Fitting a minibinder to a response regulatory domain

How can a small helical protein cover a surface where oily side chains lie beside charged arginines? Nonpolar groups gain from being hidden from water, whereas charges are costly to bury. That is the problem posed by this site on a response regulatory domain-containing protein from Bythopirellula.

The target, possibly one domain of the full protein: MEFVSTQSIRRRSKQPEKQSNVPVGSLVLPSMLHCLMLTWSDERAGLLRNAAESESWRSTVNRDVQEYLRNLFRLRVPLTLIDLPCLKSNSYVGIQQAASHASELGSSQVIICGNDNHREEEIWARGLGVWAYLPGDRGPAGLEFVFGDARQALAKSAMTYVELEAYH

The starting 80-residue binder: NEEKKKFFKFLINLYKKGNKEKKYYIMILIQEFIFNISDDDFDDEKDKEEFLKEVEEVLKDYDKLEDEVYDKNEKILLKL

Predicted complex (target, then binder):
């Protein structure tokens, strides 16, 4: 078992023979980081969930914009991802607005997965100041890299915050 | 290994004493520490079990840090 998701520590206890407790098998370290995602495709949801979990992110994937927004404002998540549908989708504007709300709230790093070769979309996304705009179809390795990068970027920001607070 | 253990204990104690805002940022640091730790960082199985127990406690506590939902933001959202 490897730590690419939660597995850098791989040891397991055999059942103790003298105790009433029974440690069972090896424990996978639970992730304490949560990514909230909005997408319109079951296939995309699976791909995004797998990539996030491979990099030690818990994920919640919403298909409904209203439920996503409720979760966005109810939960304090460090990372959120908006997966835009094709431009012709009836849902495009609603999902685009969800990304704008996430950016305005400012409590999360925002990733926008967008369409390839759509200049207006890219200009819009960059104007929001999101943490990352990812046009086009990315393979699992590319998505895994982004989730790993996000974890590290957040750790750097968190260290700065903690250092400032510790000196008070 | 002793320096890593001291740093981890420092983070755990800081987490437990922190308010919700501090716990949020300290949790991010604890997760990064966990991601970078390996079996070689532990002296024995008991050392690892104690580490895992402390991690589980932090995870349970963090899972209970749910909604400090901004009531104002939630009301605005529900109108959308």
């Amino acid at each position: 078992m490897e730590f690419v998701s939660t597995q850098s520590i791989r040891r397991r206890s055999k059942q103790p023979e003298k105790q009433s407790n029974v440690p069972v098998g090896s424990l996978v370290l639970p992730s304490m980081l949560h990514c909230l995602m909005l997408t319109w495709s079951d296939e995309r949801a699976g791909l995004l969930r797998n990539a996030a979990e491979s990099e030690s992110w818990r994920s919640t994937v919403n298909r409904d914009v209203q439920e996503y927004l409720r979760n966005l404002f109810r939960l304090r998540v460090p990372l959120t991802l908006i997966d835009l549908p094709c431009l012709k989708s009836n849902s495009y504007v609603g999902i685009q607005q969800a990304a704008s709300h996430a950016s305005e709230l400012g409590s999360s790093q925002v990733i926008i997965c967008g369409n390839d070769n759509h200049r207006e979309e890219e200009i819009w996304a960059r104007g929001l100041g999101v943490w990352a705009y990812l046009p086009g179809d990315r393979g699992p390795a590319g998505l895994e890299f982004v989730f790993g990068d996000a974890r590290q970027a957040l750790a750097k920001s968190a260290m700065t915050y903690v250092e400032l607070e510790a000196y008070h | 290994n002793e320096e890593k253990k001291k740093f981890f204990k420092f983070l755990i104690n800081l987490y437990k004493k922190g308010n919700k805002e501090k716990k949020y940022y300290i949790m991010i640091l604890i997760q990064e520490f966990i991601f970078n730790i390996s079996d070689d960082d532990f002296d024995d199985e008991k050392d690892k079990e104690e580490f895992l127990k402390e991690v589980e406690e932090v995870l349970k506590d963090y899972d209970k840090l749910e909604d400090e939902v901004y009531d104002k933001n939630e009301k605005i959202l529900l109108k959308l």

Every structure and outcome here is a computational model's judgment of the interface, not a laboratory measurement. All mutations are in the binder, and each trial is compared with the reference, the best design up to that point.

What happens with Tyr24→Phe/Met27→Gly, in helix 2, where Tyr24 rests on target Arg76 and Pro78, and Met27 on target Met32? Predicted binding is greatly reduced, and the pair is discarded. The binder cannot be placed reliably. Glycine is the likelier culprit, since it removes a packing side chain and tends to destabilize helices.

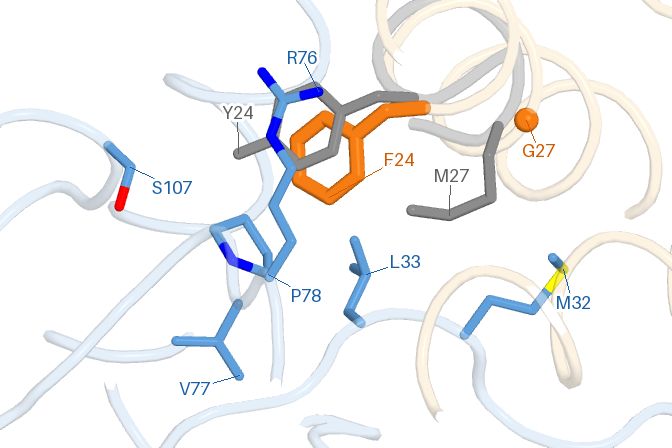
Tyr24→Phe/Met27→Gly near target Met32, Arg76 and Pro78, with old side chains gray, new ones orange and target residues blue. These views use one predicted model apiece and draw its polar contacts as dashes; the text counts only contacts that most of the models share.

What of Tyr24→Phe/Tyr70→Glu, given that Tyr70, in helix 3, only grazes target Phe73? Predicted binding is greatly improved, and this becomes the reference. Phe24 keeps the tyrosine's contacts, while Glu70 lies against target Arg74 and Leu75 and forms a salt bridge with that arginine. The charge pair plausibly explains the gain, though neither mutation is tested alone.

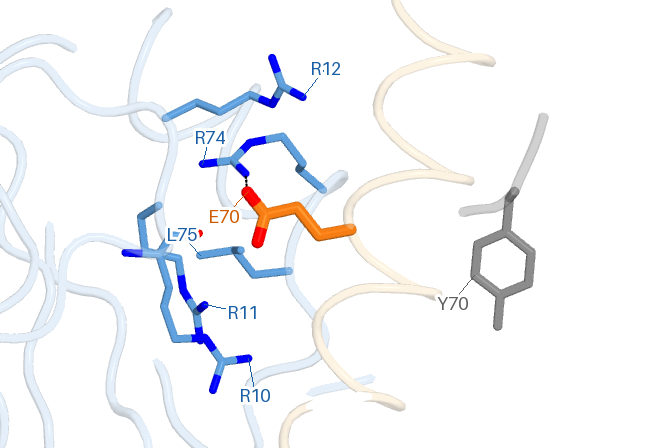
Tyr70→Glu near target Arg74 and Leu75, with the old binder laid onto the new pose.

Binder Leu29, in helix 2, touches target Ala155, Ala158, Met159 and Val162, and binder Glu70 pairs with target Arg74. How does Leu29→Ile/Glu70→Leu fare? It is predicted to be strongly deleterious and is dropped. The binder shifts, Ile29 loses Ala155, and Leu70 touches Arg74 without balancing its charge. Either loss could contribute.

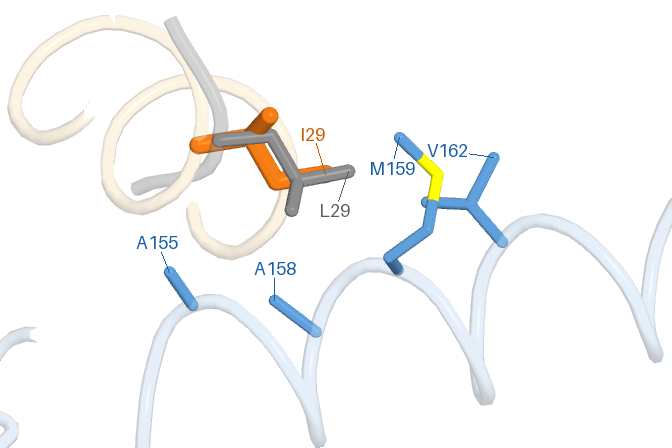
Leu29→Ile beside target Ala155, Ala158, Met159 and Val162.

Binder Glu21 (helix 2) and Glu74 (helix 3) form salt bridges with target Arg76 and Arg70, respectively. What does Glu21→Lys/Glu74→Asp do? Predicted binding is essentially unchanged, so the reference stays. Lys21 hardly meets Arg76, and Asp74 pairs with target Arg74 instead. Perhaps the original bridges matter little, or the new one compensates.

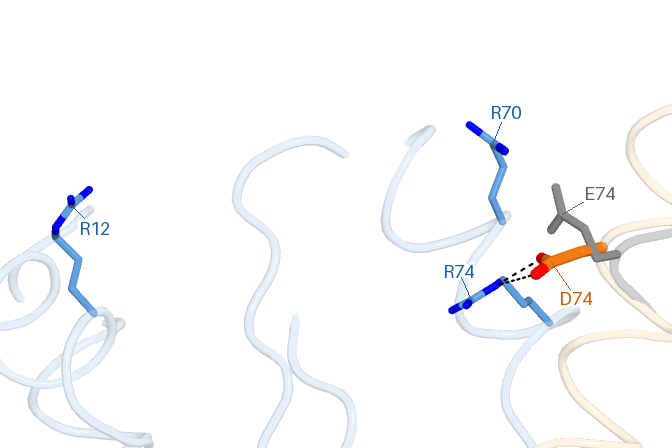
Glu74→Asp with target Arg12, Arg70 and Arg74.

What follows from Ile28→Val/Tyr62→Phe, when Ile28 (helix 2) sits on target Leu154, Ala155 and Ala158, and Tyr62 (helix 3) on target Met32? The pair is predicted to be neutral and is not kept. Both replacements retain those partners, suggesting that the deleted methyl and hydroxyl groups add little.

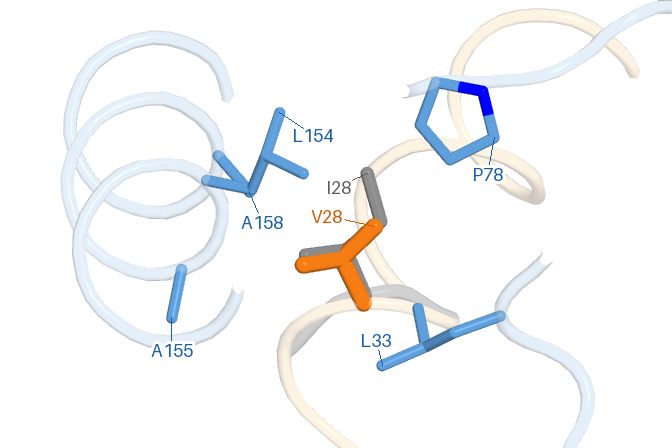
Ile28→Val facing target Leu154, Ala155 and Ala158.

Binder Lys22 lies along target Tyr161 and Glu165, and its neighbor Glu21 pairs with target Arg76. What is the effect of Glu21→Lys/Lys22→Ile? Predicted binding is reduced, so the reference stands. Lys21 turns to Tyr161, and Ile22 keeps the old contacts and adds target Val162, which binder Leu14 loses. Since Lys21 is tolerated alongside Asp74, some suspicion falls on Ile22, which removes a positive charge near Glu165.

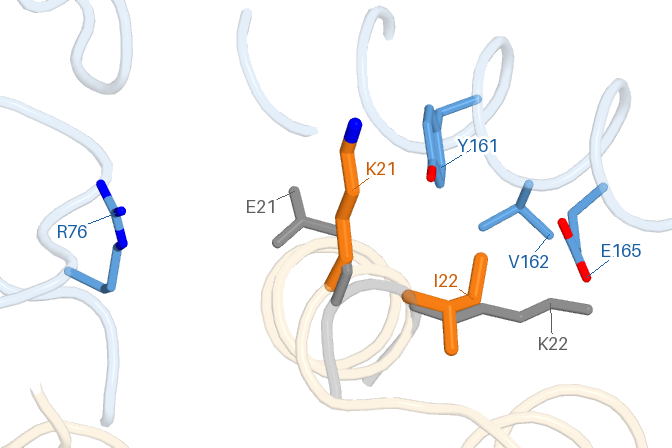
Glu21→Lys/Lys22→Ile with target Arg76, Tyr161, Val162 and Glu165.

What comes of Ile28→Tyr/Glu70→Phe, which puts rings where Ile28 meets target Leu154, Ala155 and Ala158, and Glu70 meets target Arg74 and Leu75? Predicted binding is greatly reduced, and both mutations are dropped. No dependable pose emerges, so contacts cannot explain the result. Crowding at position 28 and the loss of Arg74's acidic partner are both plausible causes.

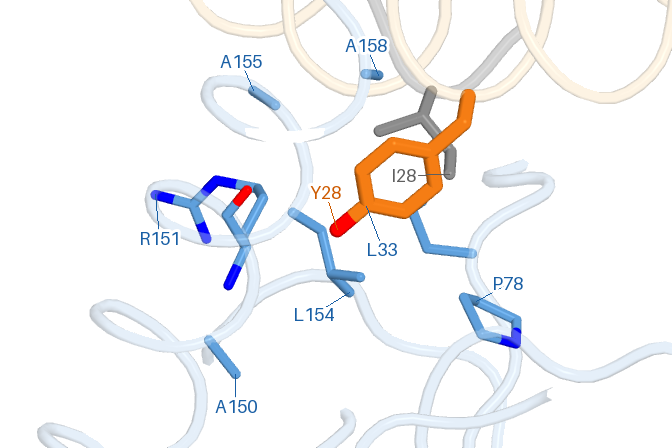
Ile28→Tyr near target Leu154, Ala155 and Ala158, with the variant laid onto the reference's pose.

Phe7, in binder helix 1, leans on target Met159, and binder Ile28 on the same target helix. How does Phe7→Tyr/Ile28→Val compare? It is predicted to be deleterious and is set aside. Val28 keeps its partners, but Tyr7 only brushes Met159, and some packing elsewhere disappears. Given valine's earlier neutral showing, the likelier problem is a hydroxyl added at a nonpolar contact.

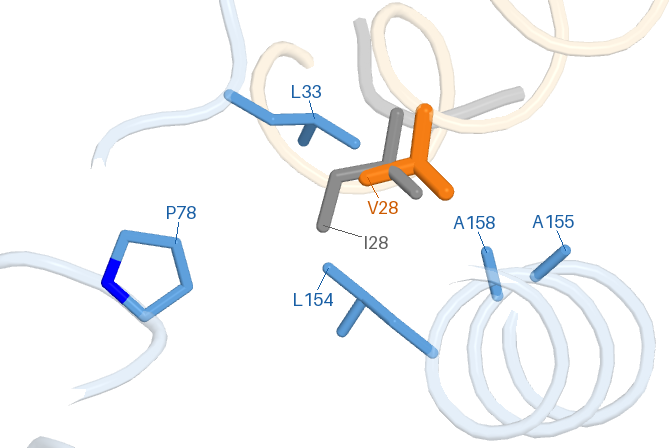
Ile28→Val with target Leu33, Pro78, Leu154, Ala155 and Ala158.

Binder Phe24 covers target Arg76 and Pro78, while Asp39, in a binder loop, touches target Gly25. What does Phe24→Ile/Asp39→Glu bring? Predicted binding is probably reduced, and the reference stays. Glu39 adds a hydrogen bond to the backbone of target Ser26, but Ile24 makes no lasting contact, and binder Glu21 loses its bridge to Arg76. Isoleucine may lack the ring's reach.

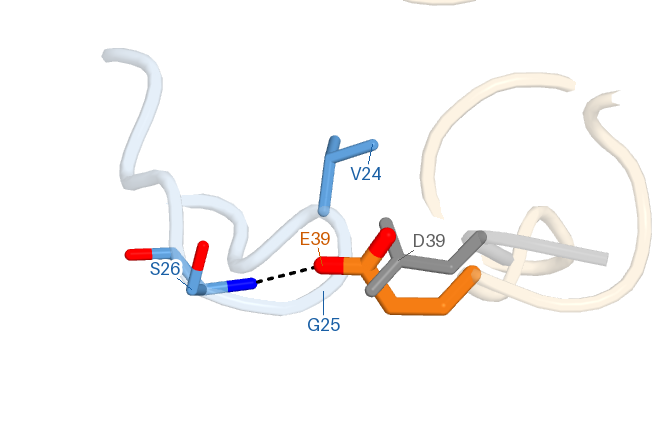
Asp39→Glu beside target Val24, Gly25 and Ser26.

With Phe24 on target Arg76 and Pro78, and Glu70 on target Arg74 and Leu75, what results from Phe24→Tyr/Glu70→Asn? The pair is predicted to be strongly deleterious and is discarded. Tyr24 holds only Arg76, Asn70 has no stable partner, and binder Asn73 loses its hydrogen bond to the backbone of target Phe73. Tyrosine, leucine, phenylalanine and asparagine at position 70 all accompany much poorer predictions, suggesting that glutamate's charge matters.

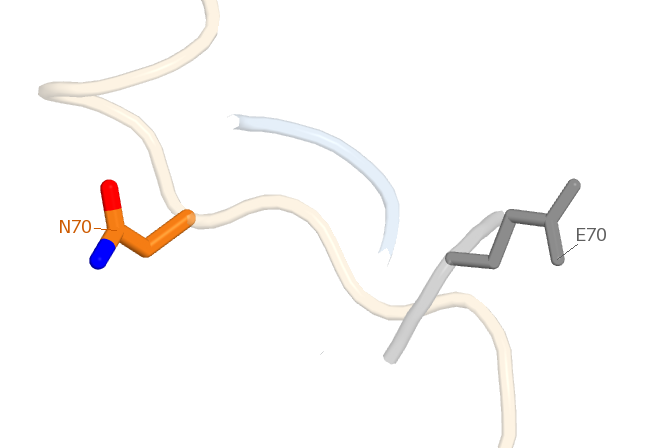
Glu70→Asn, with the old binder laid onto the new pose and no target residue near enough to draw.

What about Phe24→Thr/Asp63→Ser, which replaces the same ring and a helix 3 residue with no consistent target contact? Predicted binding is reduced, and neither mutation is kept. Neither new side chain holds on to the target, the binder shifts, and its Glu21 again parts from target Arg76. As with isoleucine, the missing ring is the likely cause.

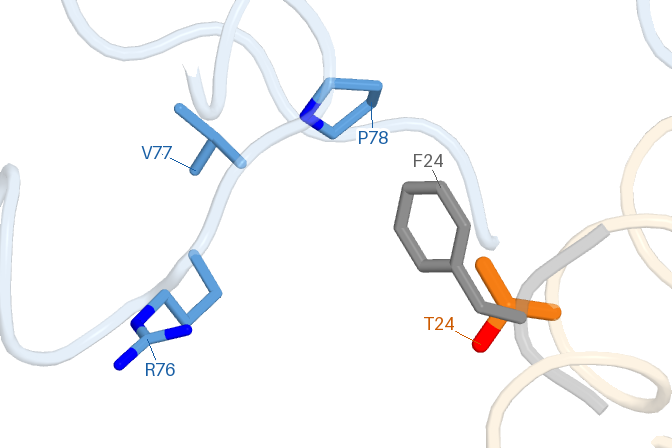
Phe24→Thr near target Arg76, Val77 and Pro78.

Asn73, in binder helix 3, lies against target Phe73 and Arg74 and hydrogen-bonds to their backbone, while binder Glu21 pairs with target Arg76. How does Glu21→Ile/Asn73→Gln turn out? Predicted binding is greatly reduced, so the reference stands. The binder adopts a different pose, with Ile21 on target Ser108 and Gln109, and Gln73 on target Phe73 and Leu105. Glutamine may be too long for the backbone bonds, though the lost salt bridge could also count.

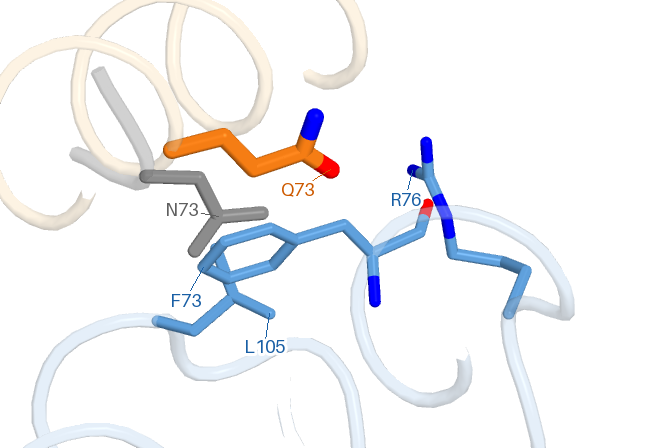
Asn73→Gln near target Phe73, Arg76 and Leu105, with the old binder laid onto the new pose.

In binder helix 3, Glu56 touches target Phe3, and Glu66 forms a salt bridge with target Arg58. What does Glu56→Phe/Glu66→Gln do? It is predicted to be beneficial and becomes the reference. Phe56 settles on target Leu29, Gln66 hydrogen-bonds to the backbone of target Arg76, and binder Glu74 gains contact with target Arg74. The nonpolar packing, the hydrogen bond or both may be responsible.

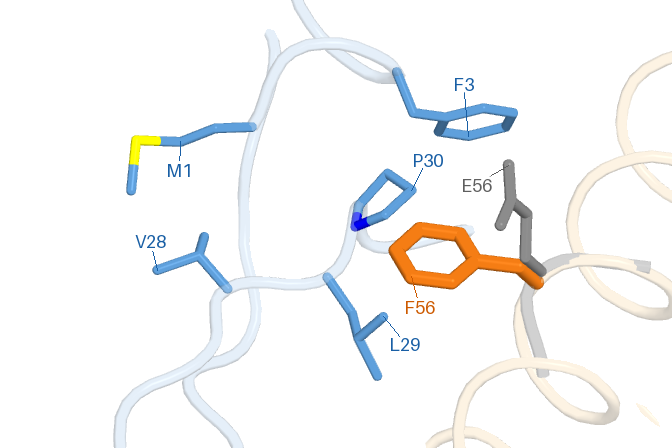
Glu56→Phe with target Phe3, Leu29 and Pro30.

Binder Phe35 (helix 2) meets target Val22, Ser56 and Arg151, and binder Leu59 (helix 3) meets target Pro30 and Met32. What follows from Phe35→Val/Leu59→His? Predicted binding is improved, and this design becomes the reference. Val35 keeps Val22 and Arg151, His59 keeps Met32, and binder Ile28 gains target Leu33, while binder Gln31 and Ile34 lose contacts. These changes, mostly losses, do not readily explain the gain.

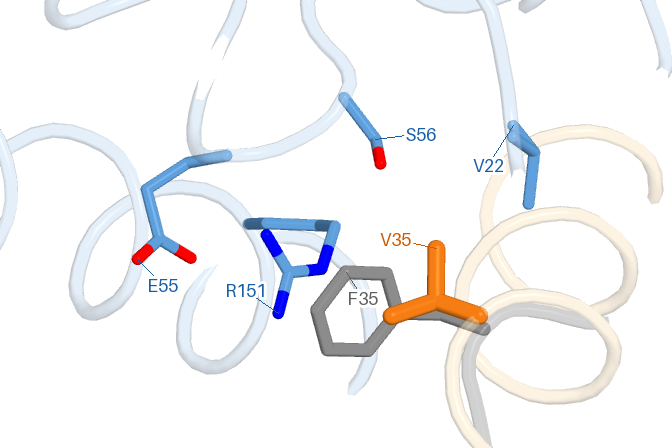
Phe35→Val near target Val22, Ser56 and Arg151.

In helix 2, Tyr25 rests on target Ala158 and Tyr161, and Ile28 on target Leu33, Leu154, Ala155 and Ala158. How does Tyr25→Gln/Ile28→Tyr fare? It is predicted to be deleterious and is dropped. Gln25 keeps only Tyr161. Tyr28 leaves both alanines and reaches target Pro78, which binder Phe24 loses, and binder Gln66 gives up its hydrogen bond. Poorer coverage of the target's alanines is a plausible reason.

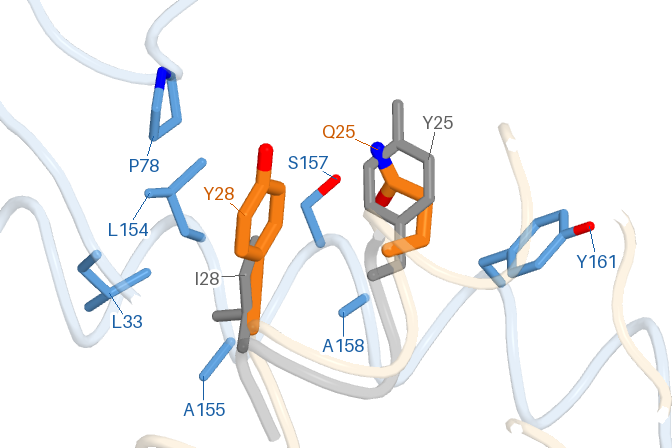
Tyr25→Gln/Ile28→Tyr with target Leu33, Pro78, Leu154, Ala158 and Tyr161.

The best design therefore carries Tyr24→Phe/Phe35→Val/Glu56→Phe/Leu59→His/Glu66→Gln/Tyr70→Glu. Its interface is confidently modelled, and predicted binding is greatly improved over the start.

Its sequence: NEEKKKFFKFLINLYKKGNKEKKFYIMILIQEFIVNISDDDFDDEKDKEEFLKEVFEVHKDYDKLQDEVEDKNEKILLKL

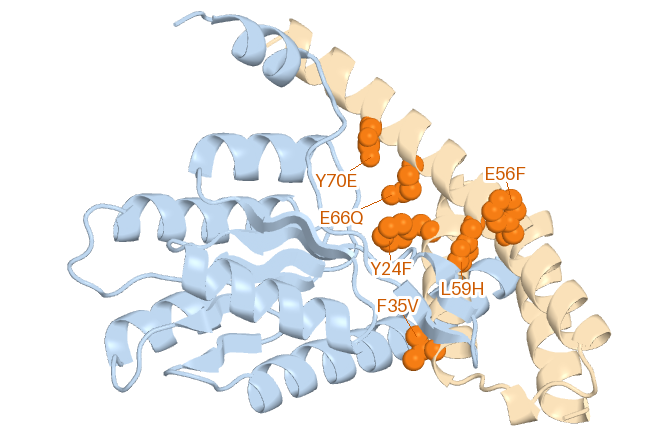
The final complex, with the target pale blue, the binder pale orange and the mutated side chains as orange spheres.

What, then, does this target want? The predictions favor a nonpolar face, built from binder Phe7, Tyr25, Ile28 and Leu29, against the target helix around Ala155, Ala158 and Met159. Position 28 suits a compact aliphatic side chain, and position 24 an aromatic ring over target Arg76 and Pro78. Binder Met27, Gln31, His59 and Tyr62 surround target Met32.

Among polar contacts, they favor binder Glu70 opposite target Arg74, with binder Asn73 and Gln66 hydrogen-bonding to the target backbone. Binder Glu21, Glu32 and Glu74 also pair with arginines. Paired mutations leave individual blame uncertain, but the predictions argue against an uncharged residue at binder position 70, a smaller nonaromatic one at 24, glycine at 27, and tyrosine at 7 or 28.